Side-chain changes in a minibinder against the J domain of Marinomonas DnaJ

Target, the J domain of chaperone protein DnaJ from Marinomonas sp.: DYYDVLGVAKDADKKDIKKAYRSLANKYHPDKNPDNPEALDKFKELAEAYEILSSDDKRAAYDRFG

Starting binder, 83 residues: QNSSKSGLSKEKLERFIKSARKLMKKNGLDEADIEEVVSRLREFNEAMDPDDPDDEILDLLQLFLDADIAMIKEKIKARKKNQ

Structure prediction before any mutation:
Amino acid sequence: DYYDVLGVAKDADKKDIKKAYRSLANKYHPDKNPDNPEALDKFKELAEAYEILSSDDKRAAYDRFG
Amino acid sequence: QNSSKSGLSKEKLERFIKSARKLMKKNGLDEADIEEVVSRLREFNEAMDPDDPDDEILDLLQLFLDADIAMIKEKIKARKKNQ
């Protein structure tokens, strides 16, 4: 669940989603977490979630089908 | 003048993409992967809030680029181990 990945409510606005993504992506960035496959997996999951939830069209499709 | 569009201006976006292409080549991505990442970066820029300042948008694009590079490098390593 992309909302769970970012730690935001399903009704979160774009400002909240952006803030959560920036905070978590910086925390799990591979430069700060070398040789850490769990952190790398989280970093990739965060980007995937943000790609979908930051776009009105993609978010609407995700909420409908996802 | 870039205040009337979502995301970075076309000029600023193309400058970022030029730098991103160089970084991706240095990280061993092939042309097909590079063009796919570039397409995703353009789409991502269009989804940006028009009220966001350029430096915030650049930070988001950089984080997104770093994630795509990491994902593709892992795919490359996995293929080499299986050969």

The target site is mostly helical. It has a basic stretch (Lys14, Lys15, Lys18, Arg22), an aromatic and aliphatic surface (Tyr21, Ala25, Leu40, Phe43, Ala47, Tyr50), and polar neighbours including Asn26, His29, Lys44, Glu51 and Lys58. The binder faces it with helix 2, helix 3 and the loop between them. All structures and binding outcomes here are computed predictions, not measurements. Each step alters the incumbent, the best design so far. Changed residues are always the binder's, and their contact partners the target's.

Step 1. Arg40Lys + Leu63Ile + Asp66Glu. Arg40 forms a salt bridge with target Glu51, Leu63 rests on Tyr21 and Ala25, and Asp66 hydrogen-bonds to His29 while touching Phe43. The variant underperforms in silico and is dropped. The polar links survive, but Ile63 trades Ala25 for Phe43, and Glu66 leaves Phe43, suggesting that shape matters even when chemistry is conserved.

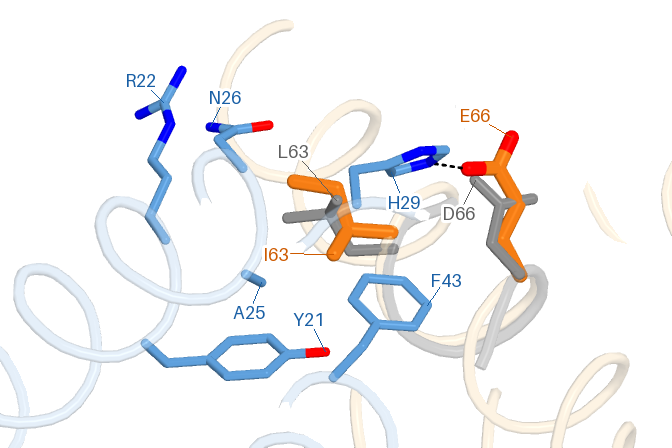
Leu63Ile and Asp66Glu near target Tyr21, Ala25, His29 and Phe43, with old side chains gray, new ones orange and target residues blue. Only one of the repeated predictions is pictured each time, with dashes for its possible hydrogen bonds; some don't hold up in repeat predictions, and the text doesn't count them.

Step 2. Phe44Met + Glu56Leu + Glu74Lys. Phe44 lies against target Tyr50, Glu56 pairs with Lys18 and Arg22, and Glu74 grazes Leu40 and Lys44. The set is predicted to be tolerated, without gain, so the incumbent stays. Met44 keeps Tyr50, Leu56 retains only nonpolar contact with Arg22, and Lys74 pairs with Asp41 but nears the like-charged Lys44. New contacts from binder Phe64 to Tyr21 and Ala47 may offset the lost salt bridges.

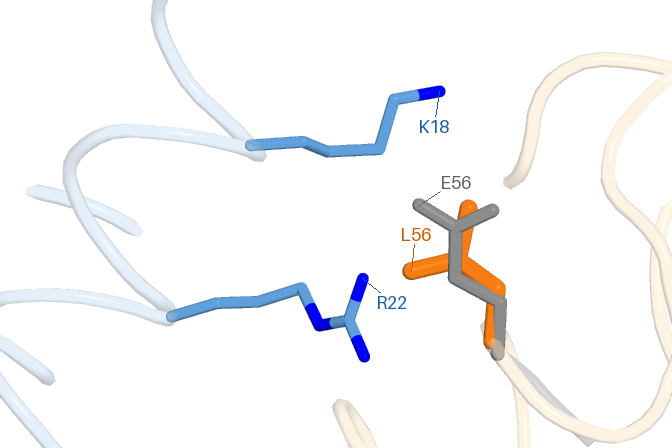
Glu56Leu beside target Lys18 and Arg22.

Step 3. Phe44Val + Ala47Asn + Met48Ile + Ala67Trp. Phe44 contacts target Tyr50, binder Ala47 and Met48 only skim the target, and Ala67 sits on Phe43. This ranks far worse and is discarded. Positions 44, 47 and 48 make no lasting contact, while Trp67 spreads over target Phe43, Lys44 and Ala47. Its bulk may displace the binder, since Leu60 comes away from target Lys18 and Arg22.

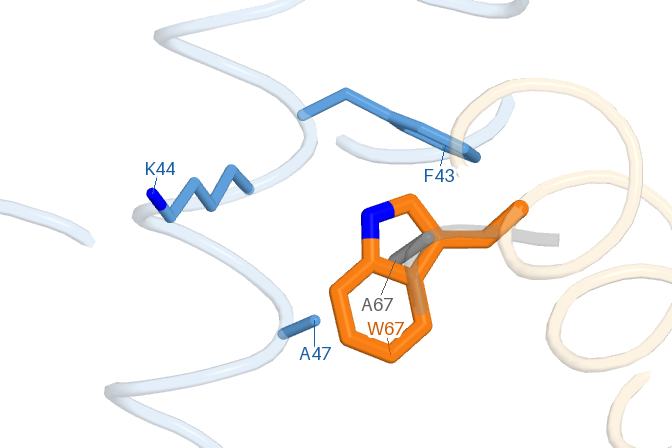
Ala67Trp with target Phe43, Lys44 and Ala47.

Step 4. Arg40Thr + Phe44Ser + Glu74Ile. The original residues pair with target Glu51, lean on Tyr50 and brush Leu40 and Lys44, respectively. The incumbent holds, as the variant ranks worse. Thr40 and Ser44 fall short of the target, Ile74 adds little, and binder Glu43 loses its salt bridge to Lys58. The loosened contact along helix 2 is a plausible cause.

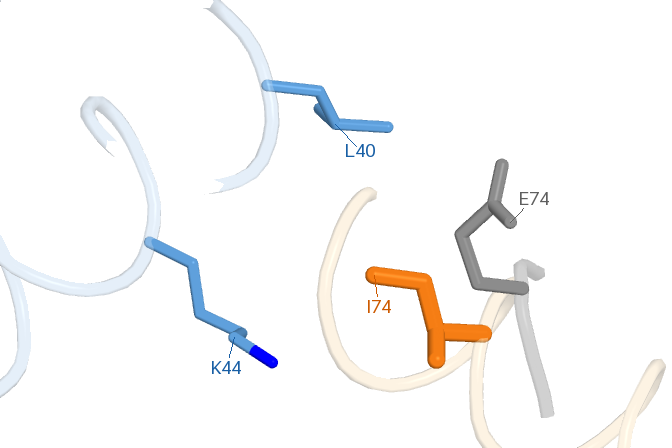
Glu74Ile near target Leu40 and Lys44.

Step 5. Glu46Ser + Ala47Asn + Asp59Glu + Ala70Ile. Glu46 has no stable partner, binder Ala47 skims target Lys14, Ser54 and Ser55, Asp59 pairs with Arg22, and Ala70 hardly reaches Leu40. The variant outperforms in silico and becomes the incumbent. Ile70 nestles against Pro30, Leu40, Phe43 and Lys44, the longer Glu59 keeps Arg22 and hydrogen-bonds to Asn26, and Asn47 meets Ser55. Filling the hydrophobic patch probably helps, though no change is isolated.

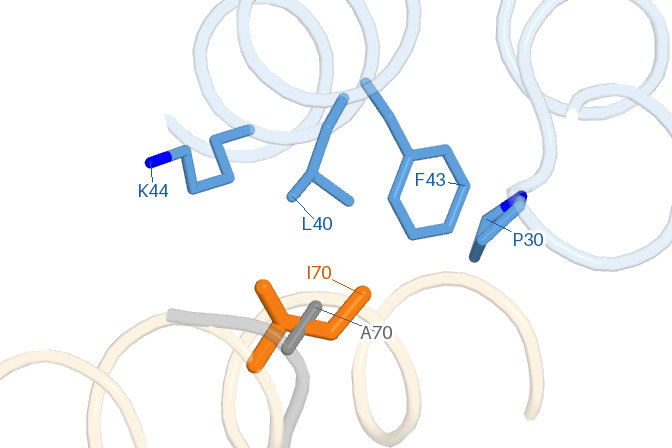
Ala70Ile among target Pro30, Leu40, Phe43 and Lys44.

Step 6. Phe44Val + Leu60Val + Met71Val. Phe44 touches target Tyr50, Leu60 covers Lys18, Tyr21 and Arg22, and Met71 lies along Lys44. These changes are predicted to be advantageous and are carried forward. Val44 all but leaves Tyr50, which Val60 now reaches, and Val71 keeps Lys44. Smaller side chains may allow closer seating, as binder Asn47 gains target Ser54 and Phe64 gains a backbone hydrogen bond with Tyr21.

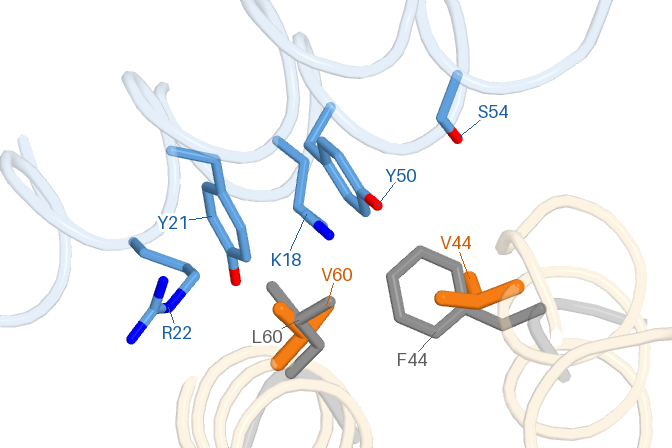
Leu60Val and Phe44Val with target Lys18, Tyr21, Arg22 and Tyr50.

Step 7. Arg40Met + Leu63Met + Phe64Met. Arg40 pairs with target Glu51, Leu63 contacts Tyr21, Ala25 and Asn26, and Phe64 touches Ala47 and Glu51 besides its bond with Tyr21. The variant ranks about level and is not adopted. Met40 touches Glu51 without a charge pair, Met63 adds Phe43, and Met64 adds packing against Tyr21 and Tyr50. Broader nonpolar contact may compensate for the missing salt bridge.

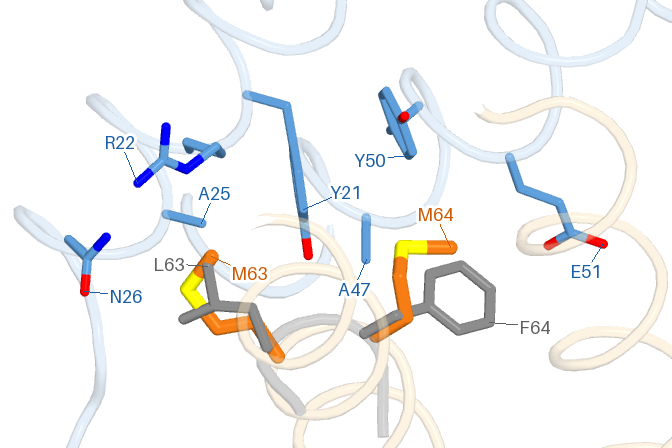
Leu63Met and Phe64Met with target Tyr21, Ala25, Ala47, Tyr50 and Glu51.

Step 8. Arg40Pro + Glu43Pro + Ala67Met + Val71Phe. Arg40 and Glu43 pair with target Glu51 and Lys58, while Ala67 and Val71 rest on Phe43 and Lys44. The combination is predicted to be severely damaging and is rejected. Both prolines and Phe71 lack steady contacts, and although Met67 reaches target Lys44 and Ala47, binder Ile70 loses Lys44. Proline probably distorts helix 2, and position 67 may be crowded.

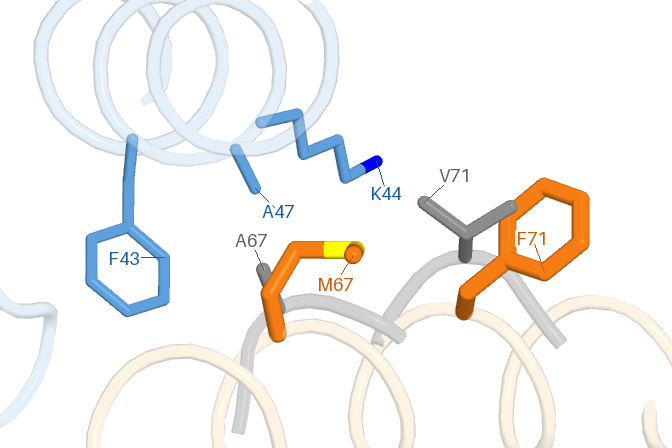
Ala67Met and Val71Phe near target Phe43, Lys44 and Ala47.

Step 9. Glu56Lys + Glu59Ala + Val60Leu + Phe64Met. The glutamates engage target Lys18, Arg22 and Asn26, while Val60 and Phe64 span the surface from Lys18 to Glu51. The variant falls far below the incumbent in silico. Lys56 puts positive charge beside Arg22, Ala59 touches nothing steadily, Leu60 loses Arg22, and Met64 contacts only Tyr21 and Tyr50. Since Leu60 and Met64 both occur in competitive designs, the charge changes are the likelier cause.

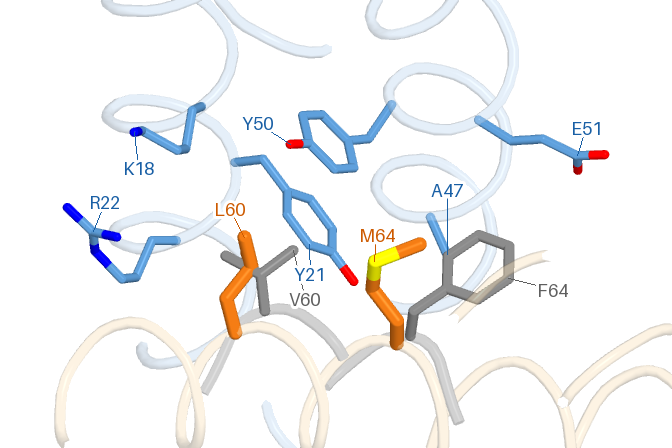
Val60Leu and Phe64Met with target Tyr21, Arg22, Tyr50 and Glu51.

Step 10. Arg40Lys + Glu56Ala + Leu63Tyr. Arg40 pairs with target Glu51, Glu56 with Lys18 and Arg22, and Leu63 lies over Tyr21, Ala25 and Asn26. A far worse ranking leaves the incumbent in place. The binder shifts on the target, Lys40 and Ala56 disengage, and Tyr63 merely grazes Arg22. Losing charge pairs while adding a large polar ring may unseat it.

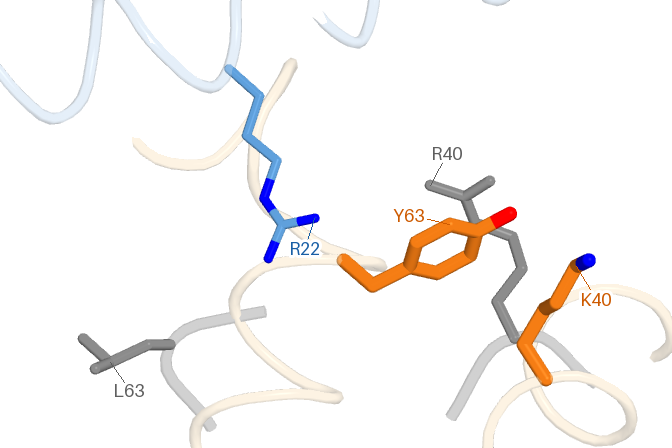
Leu63Tyr and Arg40Lys with target Arg22, the old binder superposed on the new pose.

Step 11. Arg40Lys + Asp52Gln + Ala67Asp. Arg40 and Asp52 form salt bridges with target Glu51 and Lys18, and Ala67 touches Phe43. The variant ranks worse and is set aside. Lys40 keeps its partner, Gln52 holds Lys18 by a hydrogen bond instead, and binder Ile70 loses Lys44. Asp67 presses a carboxylate against target Phe43 and Ala47, where shedding water is probably costly.

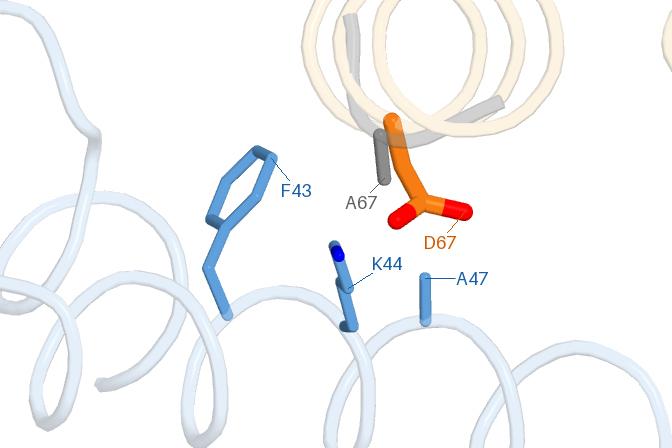
Ala67Asp beside target Phe43, Lys44 and Ala47.

Step 12. Glu59Ser + Ala67Ser + Glu74Arg. Glu59 engages target Arg22 and Asn26, Ala67 meets Phe43, and Glu74 now pairs with Lys44. The set underperforms in silico and is not kept. Ser59 offers Arg22 only a hydrogen bond, Ser67 stays on Phe43, and Arg74 just brushes Asp41. Lost charge pairing and a hydroxyl on a nonpolar surface could each contribute.

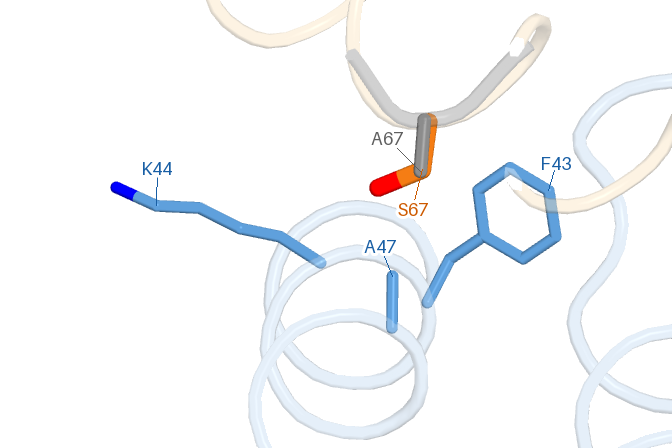
Ala67Ser next to target Phe43, Lys44 and Ala47.

Step 13. Glu56Lys + Glu59Arg + Asp66Met + Ile70Val. The glutamates pair with target Lys18 and Arg22, Asp66 bonds to His29, and Ile70 covers Leu40, Phe43 and Lys44. The variant ranks far worse and is rejected. No reliable binding arrangement emerges, so contacts cannot be read. Repulsion from the target's basic stretch is a reasonable guess.

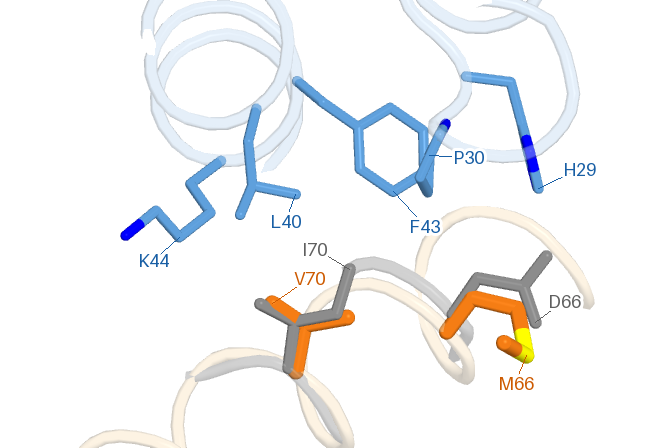
Ile70Val and Asp66Met near target His29, Leu40 and Phe43, the variant superposed on the earlier design's pose.

Step 14. Met48Phe + Leu63Phe + Lys81Ala. Met48 scarcely reaches target Tyr50, Leu63 contacts Tyr21, Ala25 and Asn26, and Lys81 has no steady partner. The variant ranks better and takes over as incumbent. Phe48 lies against Lys18, Phe63 extends its position's coverage to Arg22 and His29, and Ala81 remains uninvolved. The added aromatic packing seems to outweigh the lost contacts from binder Glu59 to Asn26 and Val60 to Lys18.

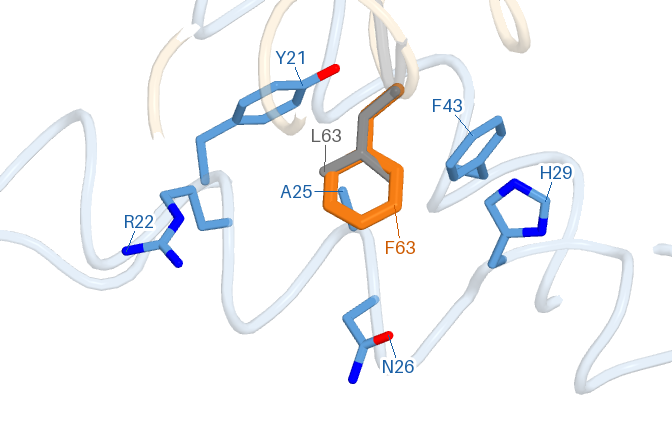
Leu63Phe among target Tyr21, Arg22, Ala25, Asn26 and His29.

Step 15. Glu43Asp + Asp49Glu + Lys73Arg. Glu43 pairs with target Lys58 but sits near the like-charged Glu51, Asp49 pairs with Lys15, and Lys73 makes no lasting contact. The changes are predicted to be neutral, and the incumbent remains. The salt bridges persist, Asp43 clears Glu51, and Glu49 also touches Lys14. Charge appears to matter more than length at positions 43 and 49.

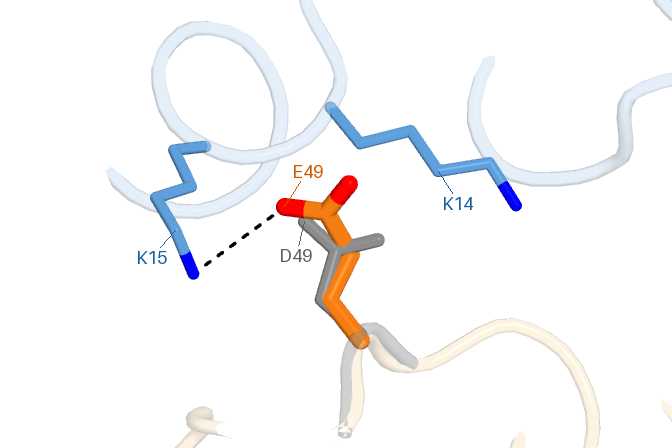
Asp49Glu beside target Lys14 and Lys15.

Step 16. Arg40Lys + Val44Ser + Ile70Tyr. Arg40 pairs with target Glu51, Val44 skims Tyr50, and Ile70 sits against Leu40, Phe43 and Lys44. The variant underperforms heavily in silico and is dropped. Its placement on the target is uncertain. Tyrosine may be too large for the patch, though Lys40 and Ser44 also appear in other losing sets.

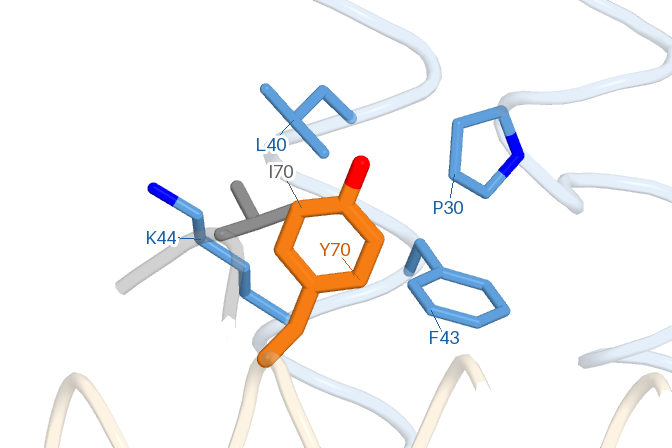
Ile70Tyr with target Pro30, Leu40, Phe43 and Lys44.

Step 17. Arg40Tyr + Glu59Asp + Ile70Val. Arg40 and Glu59 pair with target Glu51 and Arg22, and Ile70 occupies the Leu40 and Phe43 patch. The prediction is strongly unfavorable, so the incumbent stands. No dependable pose is found to explain this. The starting design docks with Asp59 and the smaller Ala70, so the cause may be Tyr40 or the combination.

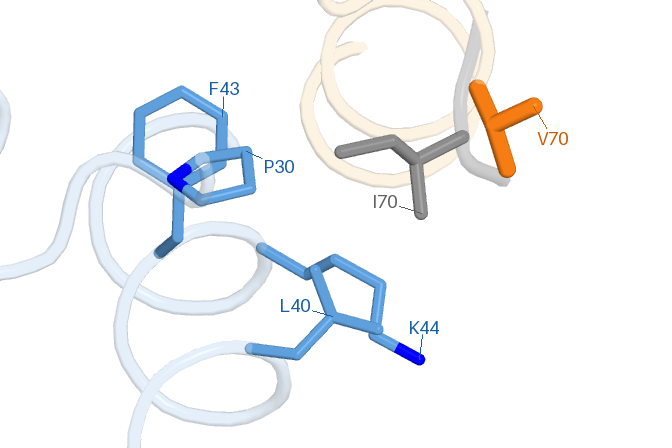
Ile70Val near target Leu40, Phe43 and Lys44, the variant superposed on the earlier design's pose.

Step 18. Asn47Phe + Glu56Asp + Phe63Tyr. Asn47 touches target Ser54 and Ser55 and has a backbone hydrogen bond with Lys14, Glu56 pairs with Lys18 and Arg22, and Phe63 stretches from Tyr21 to His29. The variant ranks worse and is not retained. Tyr63 keeps its neighbours and adds a hydrogen bond to Asn26, but Phe47 loses Lys14 and the shorter Asp56 loses Lys18. Those losses may outweigh the new bond.

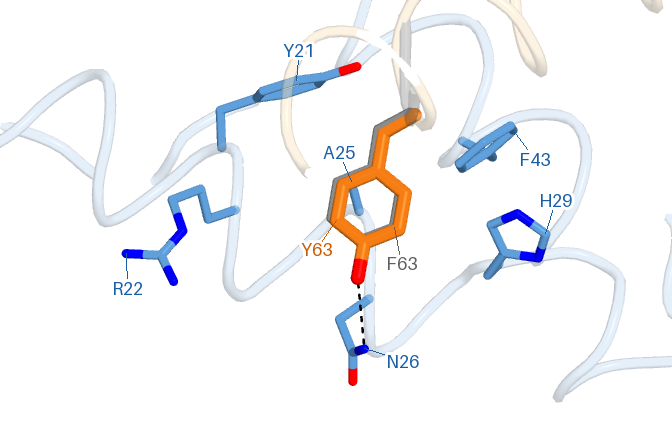
Phe63Tyr with target Tyr21, Arg22, Ala25, Asn26 and His29.

Step 19. Glu59Arg + Val60Ala + Ile70Met. Glu59 pairs with target Arg22, Val60 contacts Tyr21, Arg22 and Tyr50, and Ile70 meets Leu40, Phe43 and Lys44. The set is predicted to be highly damaging and is discarded. The binder finds no trustworthy position. Arg59 would plausibly repel target Arg22, and Ala60 would cover less of the aromatic surface.

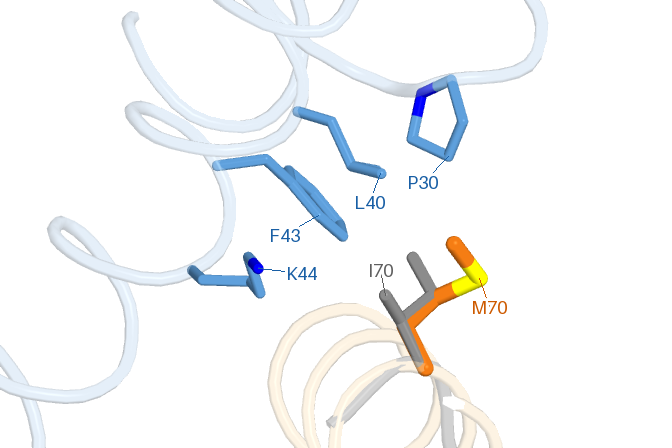
Ile70Met near target Leu40, Phe43 and Lys44, the variant superposed on the earlier design's pose.

The best design is that of step 14, which includes the changes from steps 5 and 6. It ranks far better than the start, and its interface is predicted with confidence.

Final binder: QNSSKSGLSKEKLERFIKSARKLMKKNGLDEADIEEVVSRLREVNSNFDPDDPDDEILEVLQFFLDADIIVIKEKIKARKANQ

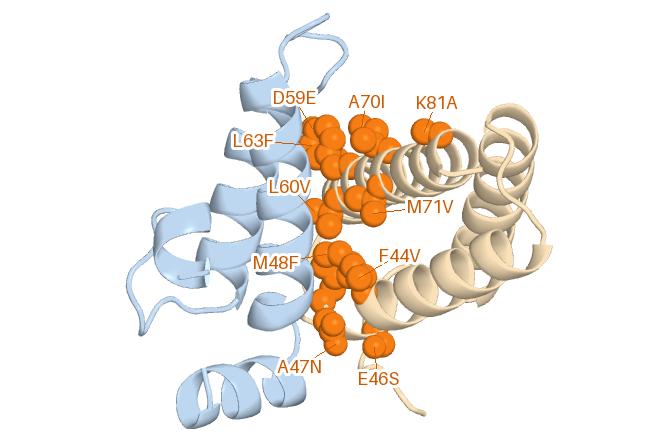
The final complex, with the target pale blue, the binder pale orange and side chains differing from the start as orange spheres.

The predictions favor a nonpolar face on binder helix 3, bordered by acids, although grouped changes make each preference an inference. That face has compact Val60 on target Tyr21 and Tyr50, Phe63 across Tyr21, Ala25 and His29, Phe64 by Ala47, small Ala67 on Phe43, Ile70 against Leu40 and Phe43, and Val71 on Lys44. In the loop, binder Phe48 covers target Lys18.

Around this face, the favored binder acids are Asp49, Asp51 and Asp52 toward target Lys15 and Lys18, Glu56 toward Lys18 and Arg22, Glu59 toward Arg22, Asp66 toward His29, Glu74 toward Lys44, and either acid at position 43 toward Lys58. Binder Arg40 pairs with target Glu51, though methionine is tolerated there in one combination, as is leucine at position 56. The predictions disfavor sets that put positive charge at binder positions 56 or 59, bulk or polarity at 67, tyrosine at 63, replacements for Ile70, or proline in helix 2.